Substitutions in a minibinder against a bacterial phosphatase

The target is a phosphatase from Gammaproteobacteria, or possibly one domain of it.

Target sequence: MSKSQTEHARNVVAAFKEKISRSGIEHIGEKHFAELELLIESAIDSAVYIELERAAEKVAETARELKRSAERFD

Starting binder sequence: SLKAIKKANAKQRRGLARMLGKIRKAATKVIAEIPAFIKKLKAKLKKAKDDGDKDTEKKTQDMVKENEAHKKSLSKTLAVVIDREKSFKATLNS

Here is the predicted structure of the unmutated complex.
Amino acid sequence: MSKSQTEHARNVVAAFKEKISRSGIEHIGEKHFAELELLIESAIDSAVYIELERAAEKVAETARELKRSAERFD
Amino acid sequence: SLKAIKKANAKQRRGLARMLGKIRKAATKVIAEIPAFIKKLKAKLKKAKDDGDKDTEKKTQDMVKENEAHKKSLSKTLAVVIDREKSFKATLNS
């Protein structure tokens, strides 16, 4: 999961580097590509918050449905 | 700087791990309550069948199916939550 997200960020940077000339890569420098990889990983982690909000809502919804089922249990 | 970005990423991952922990605890609590309720529903279903009460039988059968589906769905969510919480905590310790 987090290893998969890190690998995805690396793949995005690698794909971007394939679109840049060798001299462009050398001019920017590997340190900045490493920084870009971490920034992309951070953006992916931020998207995980959206999925966590959905998971939290599912838990809350299930709890409400269990309560409603209990109220109908006569 | 690389150091500053790593520090910010670690802070974000600590927050994600805390949120996952809260979700895990809440989901675990809900999942733990469902089997006892299903047991009560199945007892009511048996009584409805024995009494020939077809309306109660159908309503109760539907409730059993609904709660079994809820347990299954939430158990899958909980498994994902547990795995992600482990992964984020592991990256914070490395």

Every structure and every effect on binding here is a computed prediction, not a measurement.

Would you keep the L2H+F37S variant or drop it? Drop it; predicted binding suffers. The binder's His2 keeps Leu2's packing against target Ala34 and Leu38 and makes a backbone hydrogen bond to Glu35. Binder Phe37, however, covers target Leu66, Ser69, Ala70 and Phe73, whereas serine only grazes Leu66. Uncovering this largely nonpolar patch is the likelier cost, although the two substitutions are not tested separately.

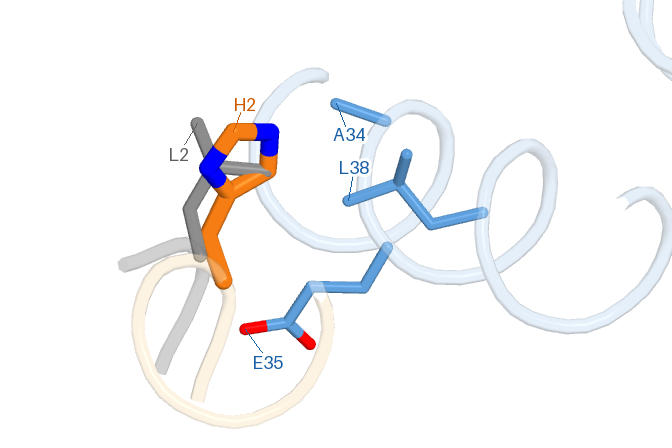
L2H beside target Ala34, Glu35 and Leu38, with the old side chain gray, the new one orange and target residues blue. Throughout, dashed lines are the polar contacts of just the one model drawn; a bond that most other predictions lack is treated as absent in the text.

Would ordering R13T+F88A give me a better binder than I have now? Yes, a better binder is predicted, and it becomes the parent sequence. Binder Arg13 forms salt bridges with target Glu41 and Asp45, which threonine replaces with a hydrogen bond to Asp45. Shrinking binder Phe88 takes it off target Val48, where the binder's Leu16 and Arg84 now settle, while its Ser87 bonds to the backbone of target Lys3. Smaller side chains may let the helices seat better, but neither substitution can be credited alone.

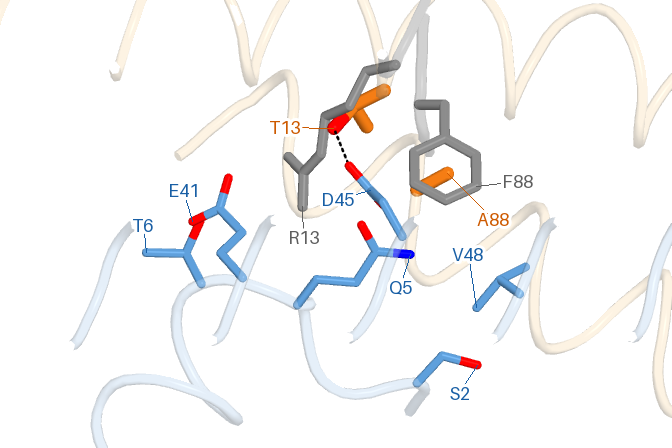
R13T+F88A with target Gln5, Glu41, Asp45 and Val48.

Does Q12T+T91A confer improved recognition of the target? No, predicted recognition worsens greatly, and the parent sequence stays. Beforehand, binder Gln12 rests against target Asp45, and binder Thr91 packs against target Gln5 and hydrogen-bonds to its backbone. The variant cannot be placed reliably on the target, so its contacts are unknown. Either the shorter reach at position 12 or the missing hydroxyl at 91 could be responsible.

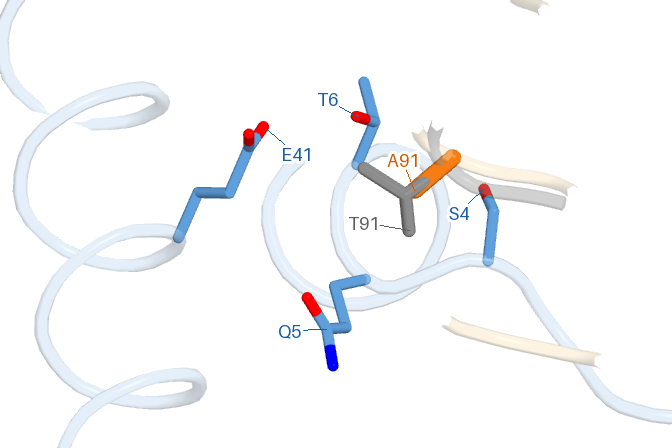
T91A, laid onto the parent sequence's pose, near target Ser4, Gln5, Thr6 and Glu41.

Might you tell me whether I5Q+E66P makes this a weaker binder? Not weaker; it is predicted to be stronger, in fact, and both substitutions join the parent sequence. Binder Gln5 leans on target Leu38, as isoleucine does. Binder Glu66 has a salt bridge to target Arg72, while proline makes no lasting contact. These contacts do not explain the gain, especially as proline usually strains a helix.

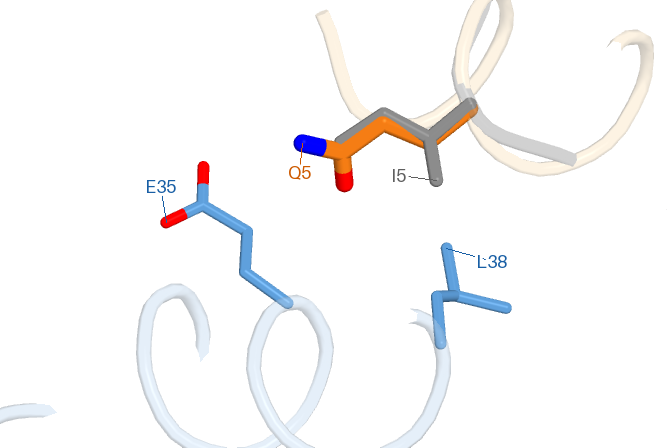
I5Q beside target Glu35 and Leu38.

Would you keep the L74Y variant or drop it? Drop it; modelled binding suffers badly. Binder Leu74 lies against target Lys58, Val59 and Thr62. Tyrosine retains the last two but loses Lys58, and the binder's Ile23 and His70 lose their packing against target Ala55 and Glu65, respectively. The larger ring probably fits poorly here and disturbs how both binder helices sit.

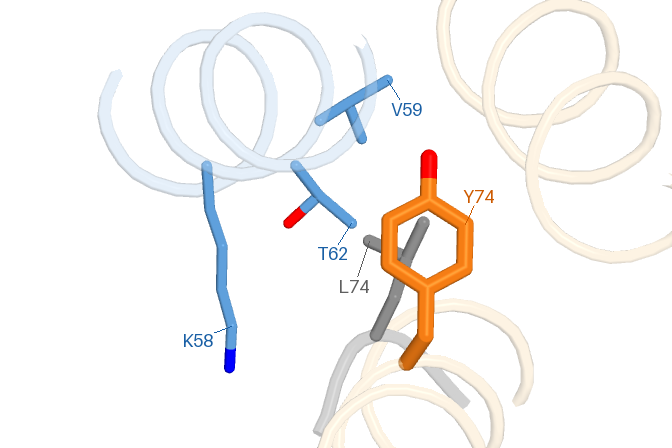
L74Y with target Lys58, Val59 and Thr62.

Would ordering L16F give me a better binder? No, a far worse one is expected, so leucine stays. Binder Leu16 sits among target Asp45, Val48 and Tyr49. Phenylalanine loses Val48, and binder Thr13 loses its hydrogen bond to target Asp45. New contacts elsewhere, including binder Met19 against target Tyr49, do not compensate. Since both side chains are hydrophobic, the trouble is probably the size and shape of the rigid ring.

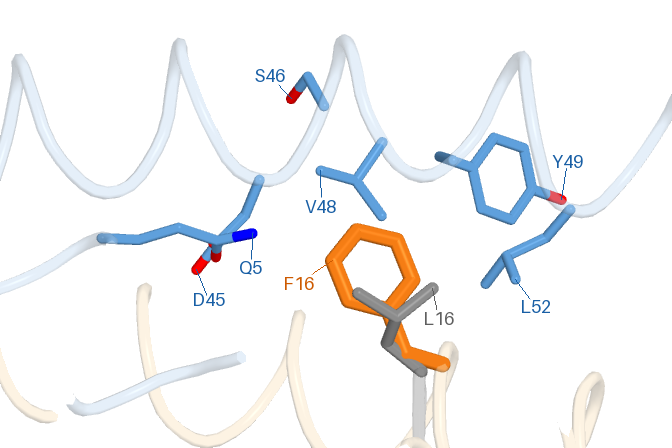
L16F among target Asp45, Val48, Tyr49 and Leu52.

Does S73D improve recognition of the target? No; computed recognition is essentially unaffected, and serine is retained. Binder Ser73 hydrogen-bonds to target Lys58, and aspartate packs against the same lysine and forms a salt bridge. The added attraction may be offset by the cost of stripping water from the charges.

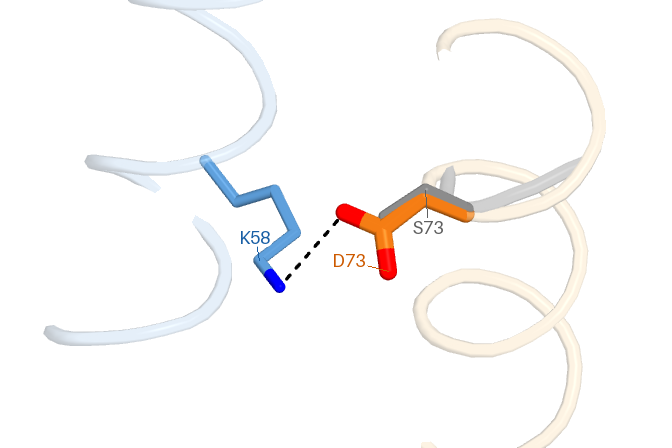
S73D next to target Lys58.

I wonder whether Q12H+K40S makes this a weaker binder? Not weaker, just about equivalent in the prediction, and it is not carried forward. Binder Gln12 hydrogen-bonds to target Ser42 and touches Asp45; histidine stays against Asp45 and bonds to it instead. Shortening binder Lys40 to serine removes its contact with target Phe73, which suggests that this contact is dispensable.

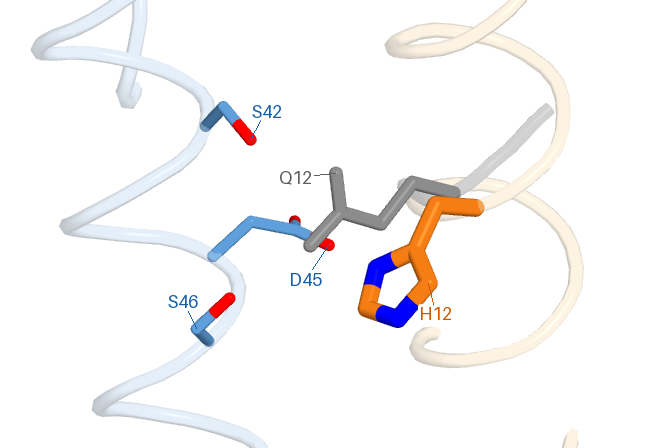
Q12H with target Ser42, Asp45 and Ser46.

Would you keep or drop L2G+R84D? Either way; predicted binding hardly shifts, and the parent sequence stands. Glycine gives up binder Leu2's packing against target Ala34 and Glu35 and merely brushes Leu38. Binder Asp84 still meets target Val48 but lacks arginine's salt bridge to Glu51. Neither lost interaction appears to bear much load.

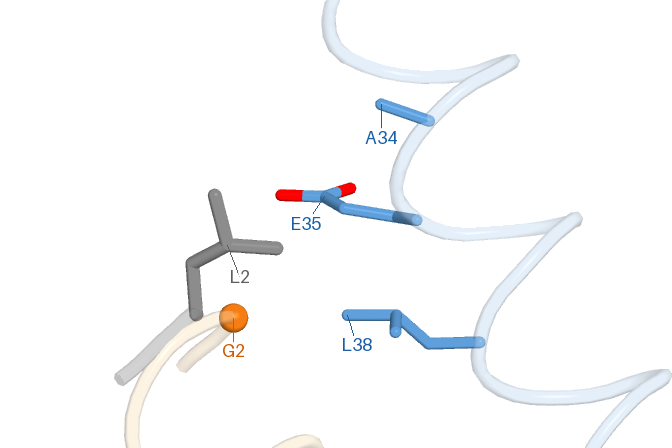
L2G near target Ala34, Glu35 and Leu38.

Would ordering F37L+H70N give me a better binder than I have now? No, the prediction is an equivalent binder, so nothing is adopted. Binder Leu37 holds on to target Leu66 and Ser69 without reaching Ala70 and Phe73 as phenylalanine does. Binder Asn70 preserves histidine's hydrogen bond to target Glu65, though not its packing. Set beside the earlier serine variant, this suggests that a medium-sized hydrophobic side chain suffices at position 37.

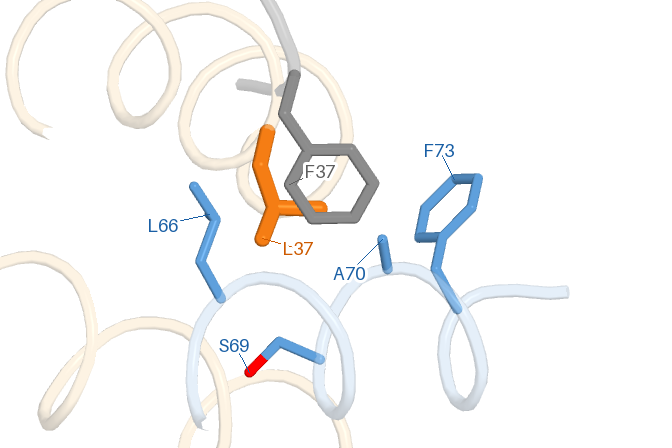
F37L with target Leu66, Ser69, Ala70 and Phe73.

Does L20A confer improved recognition of the target? Yes, modelled recognition improves, and Ala20 enters the parent sequence. Alanine still touches target Leu52, as leucine does. Meanwhile, binder Met19 gains packing against target Tyr49 and Glu53, and binder His70 against target Thr62. A plausible reading is that leucine is slightly too bulky here, and trimming it lets other side chains engage.

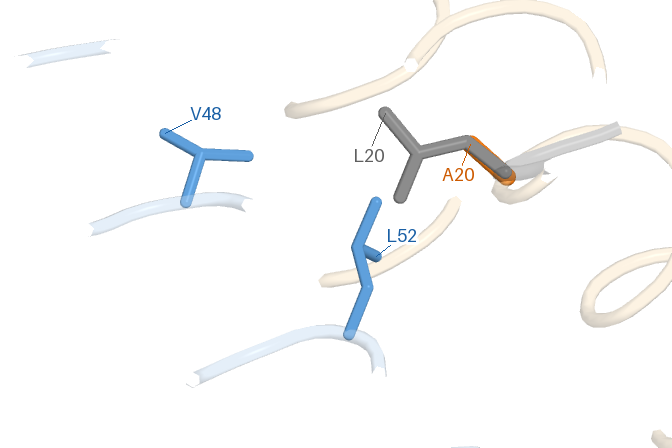
L20A beside target Val48 and Leu52.

Could you tell me whether L74D+A88N weakens the binder? Yes, a weaker binder is predicted, and the variant is set aside. Binder Asp74 touches and hydrogen-bonds to target Thr62 but gives up leucine's packing against Lys58 and Val59. Binder Asn88 bonds to target Gln5, which alanine scarcely reaches. A charge placed near the target's nonpolar Val59 may be costly, though the asparagine could also contribute.

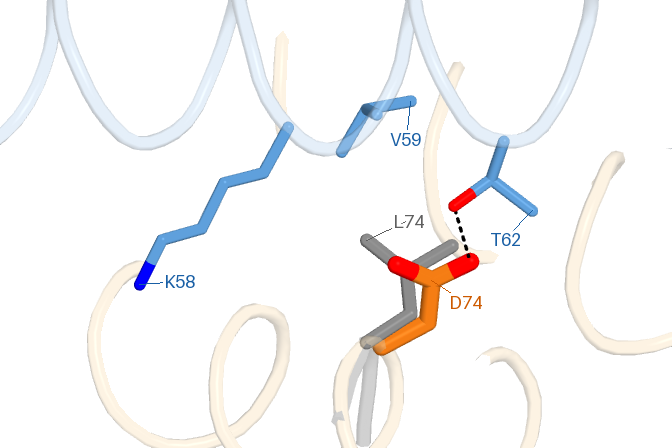
L74D with target Lys58, Val59 and Thr62.

Would you keep the H70R+T91S variant or drop it? Either way; computed binding stays about level, so the parent sequence is unchanged. Binder Arg70 trades histidine's hydrogen bond with target Glu65 for a salt bridge, and reaches Ser69 while leaving Thr62. Binder Ser91 loses threonine's packing but keeps the hydrogen bonds to target Gln5 and adds others to Thr6. Unlike the earlier alanine, serine has a hydroxyl, which may be what matters at 91.

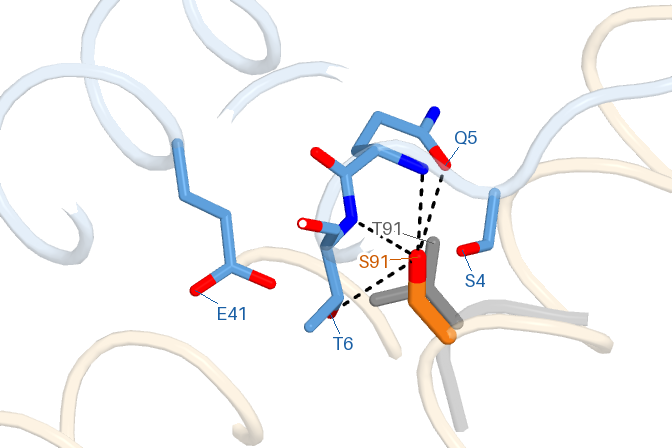
T91S near target Ser4, Gln5, Thr6 and Glu41.

Would ordering Q5N+L74G get me a better binder? No, an equivalent one is expected, and neither substitution is kept. Binder Asn5 only skims target Leu38, where glutamine packs, and binder Gly74 loses leucine's hold on target Lys58, Val59 and Thr62. The contacts do not explain why this costs so little. It suggests that the tyrosine and aspartate variants suffer more from what they introduce than from losing leucine.

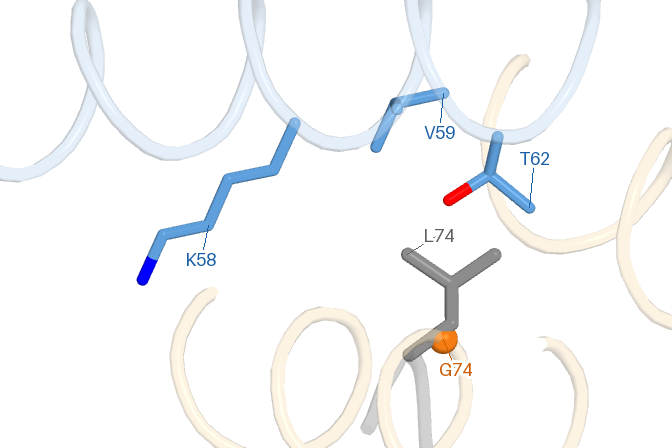
L74G with target Lys58, Val59 and Thr62.

Does M19H+M63T give better recognition of the target? No; predicted recognition is much the same, and both methionines stay. Like Met19, the binder's His19 lies against target Tyr49 and Leu52, and it turns the contact with Glu53 into a hydrogen bond. Binder Met63 meets target Ser69 and Arg72, while threonine hardly reaches Ser69, so that packing seems to matter little.

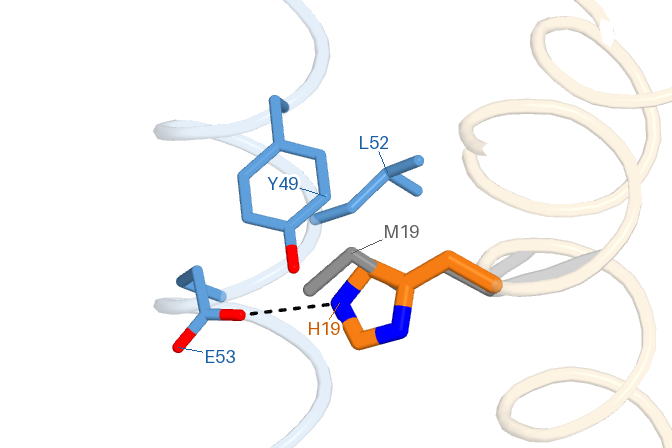
M19H beside target Tyr49, Leu52 and Glu53.

Might you tell me if Q12K makes this a weaker binder? Not weaker, just equivalent as modelled, so glutamine remains. Lysine reproduces binder Gln12's hydrogen bonds to target Ser42 and Ser46 and its packing against Asp45. Glutamine, histidine and lysine all seem to serve here, perhaps because each can donate a hydrogen bond at some distance from the backbone.

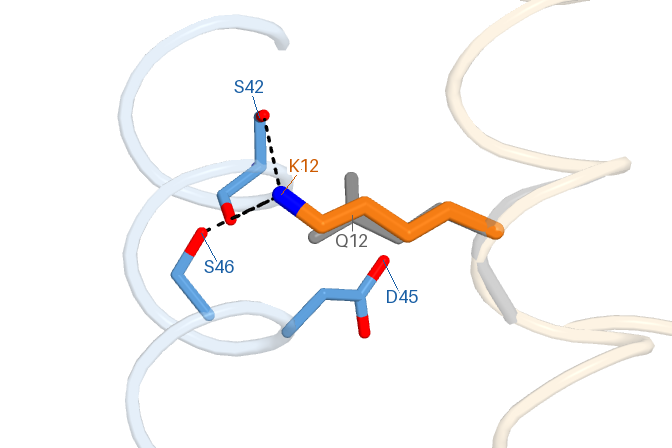
Q12K with target Ser42, Asp45 and Ser46.

Would you keep or drop L2F+Q5M? Either way; predicted binding barely moves, and the parent sequence stays. Binder Phe2 adds target Leu38 to leucine's contacts with Ala34 and Glu35. Binder Met5 spreads over target Glu35, Leu38 and Leu39, where glutamine meets only Leu38. Extra hydrophobic contact at this tip of the binder apparently brings little.

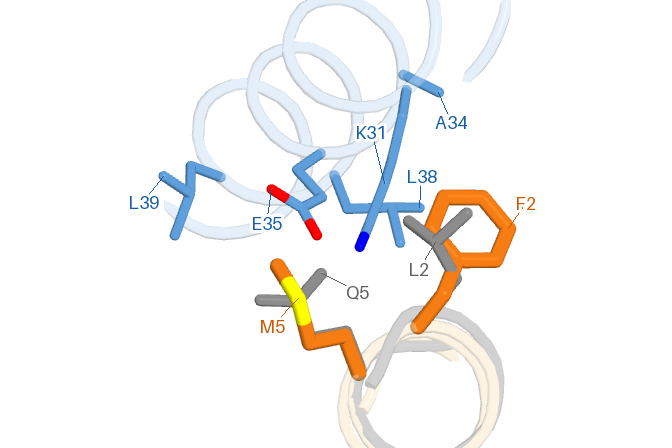
L2F+Q5M near target Ala34, Glu35, Leu38 and Leu39.

The best design overall carries I5Q+R13T+L20A+E66P+F88A. It is predicted to bind far better than the starting sequence, and its interface is modelled with confidence.

Final binder sequence: SLKAQKKANAKQTRGLARMAGKIRKAATKVIAEIPAFIKKLKAKLKKAKDDGDKDTEKKTQDMVKPNEAHKKSLSKTLAVVIDREKSAKATLNS

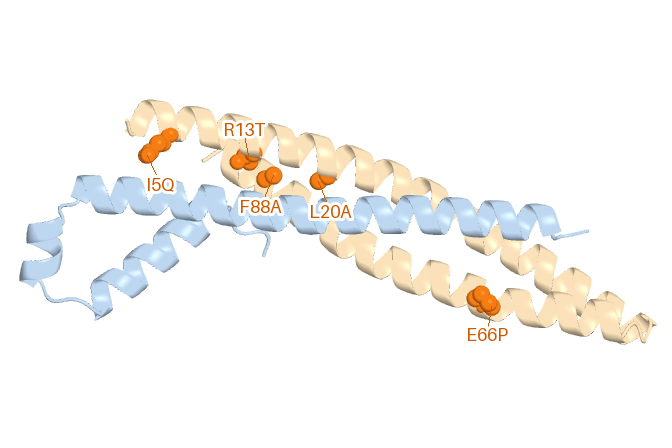
The whole final complex, with the target pale blue, the binder pale orange and side chains that differ from the start as orange spheres.

The predictions favor two binder helices lying along the target's helical surface, with a nonpolar stripe of well-fitted side chains. On the first helix, binder Leu16, Met19, Ala20 and Ile23 cover the region around target Val48, Tyr49 and Leu52. Leucine is strongly preferred to phenylalanine at 16, and alanine is preferred to leucine at 20, while 19 accepts histidine. The stripe continues through binder Ala27, Val30 and Ile34 to position 37, where phenylalanine or leucine suits target Leu66. On the second helix, position 74 accepts leucine or even glycine.

The favored polar contacts come from a hydrogen-bond donor with enough reach at binder position 12, facing target Ser42, Asp45 and Ser46, and probably from a hydroxyl at binder position 91, facing target Gln5. The binder's Thr13 with Ala88, and its Gln5 with Pro66, are supported only as pairs. Added salt bridges at binder positions 70 and 73, or more packing at 2 and 5, bring no evident predicted gain. Above all, the predictions advise against phenylalanine at 16 and tyrosine at 74. Less certainly, because each comes with a second substitution, they also disfavor serine at 37, aspartate at 74, and threonine at 12 together with alanine at 91.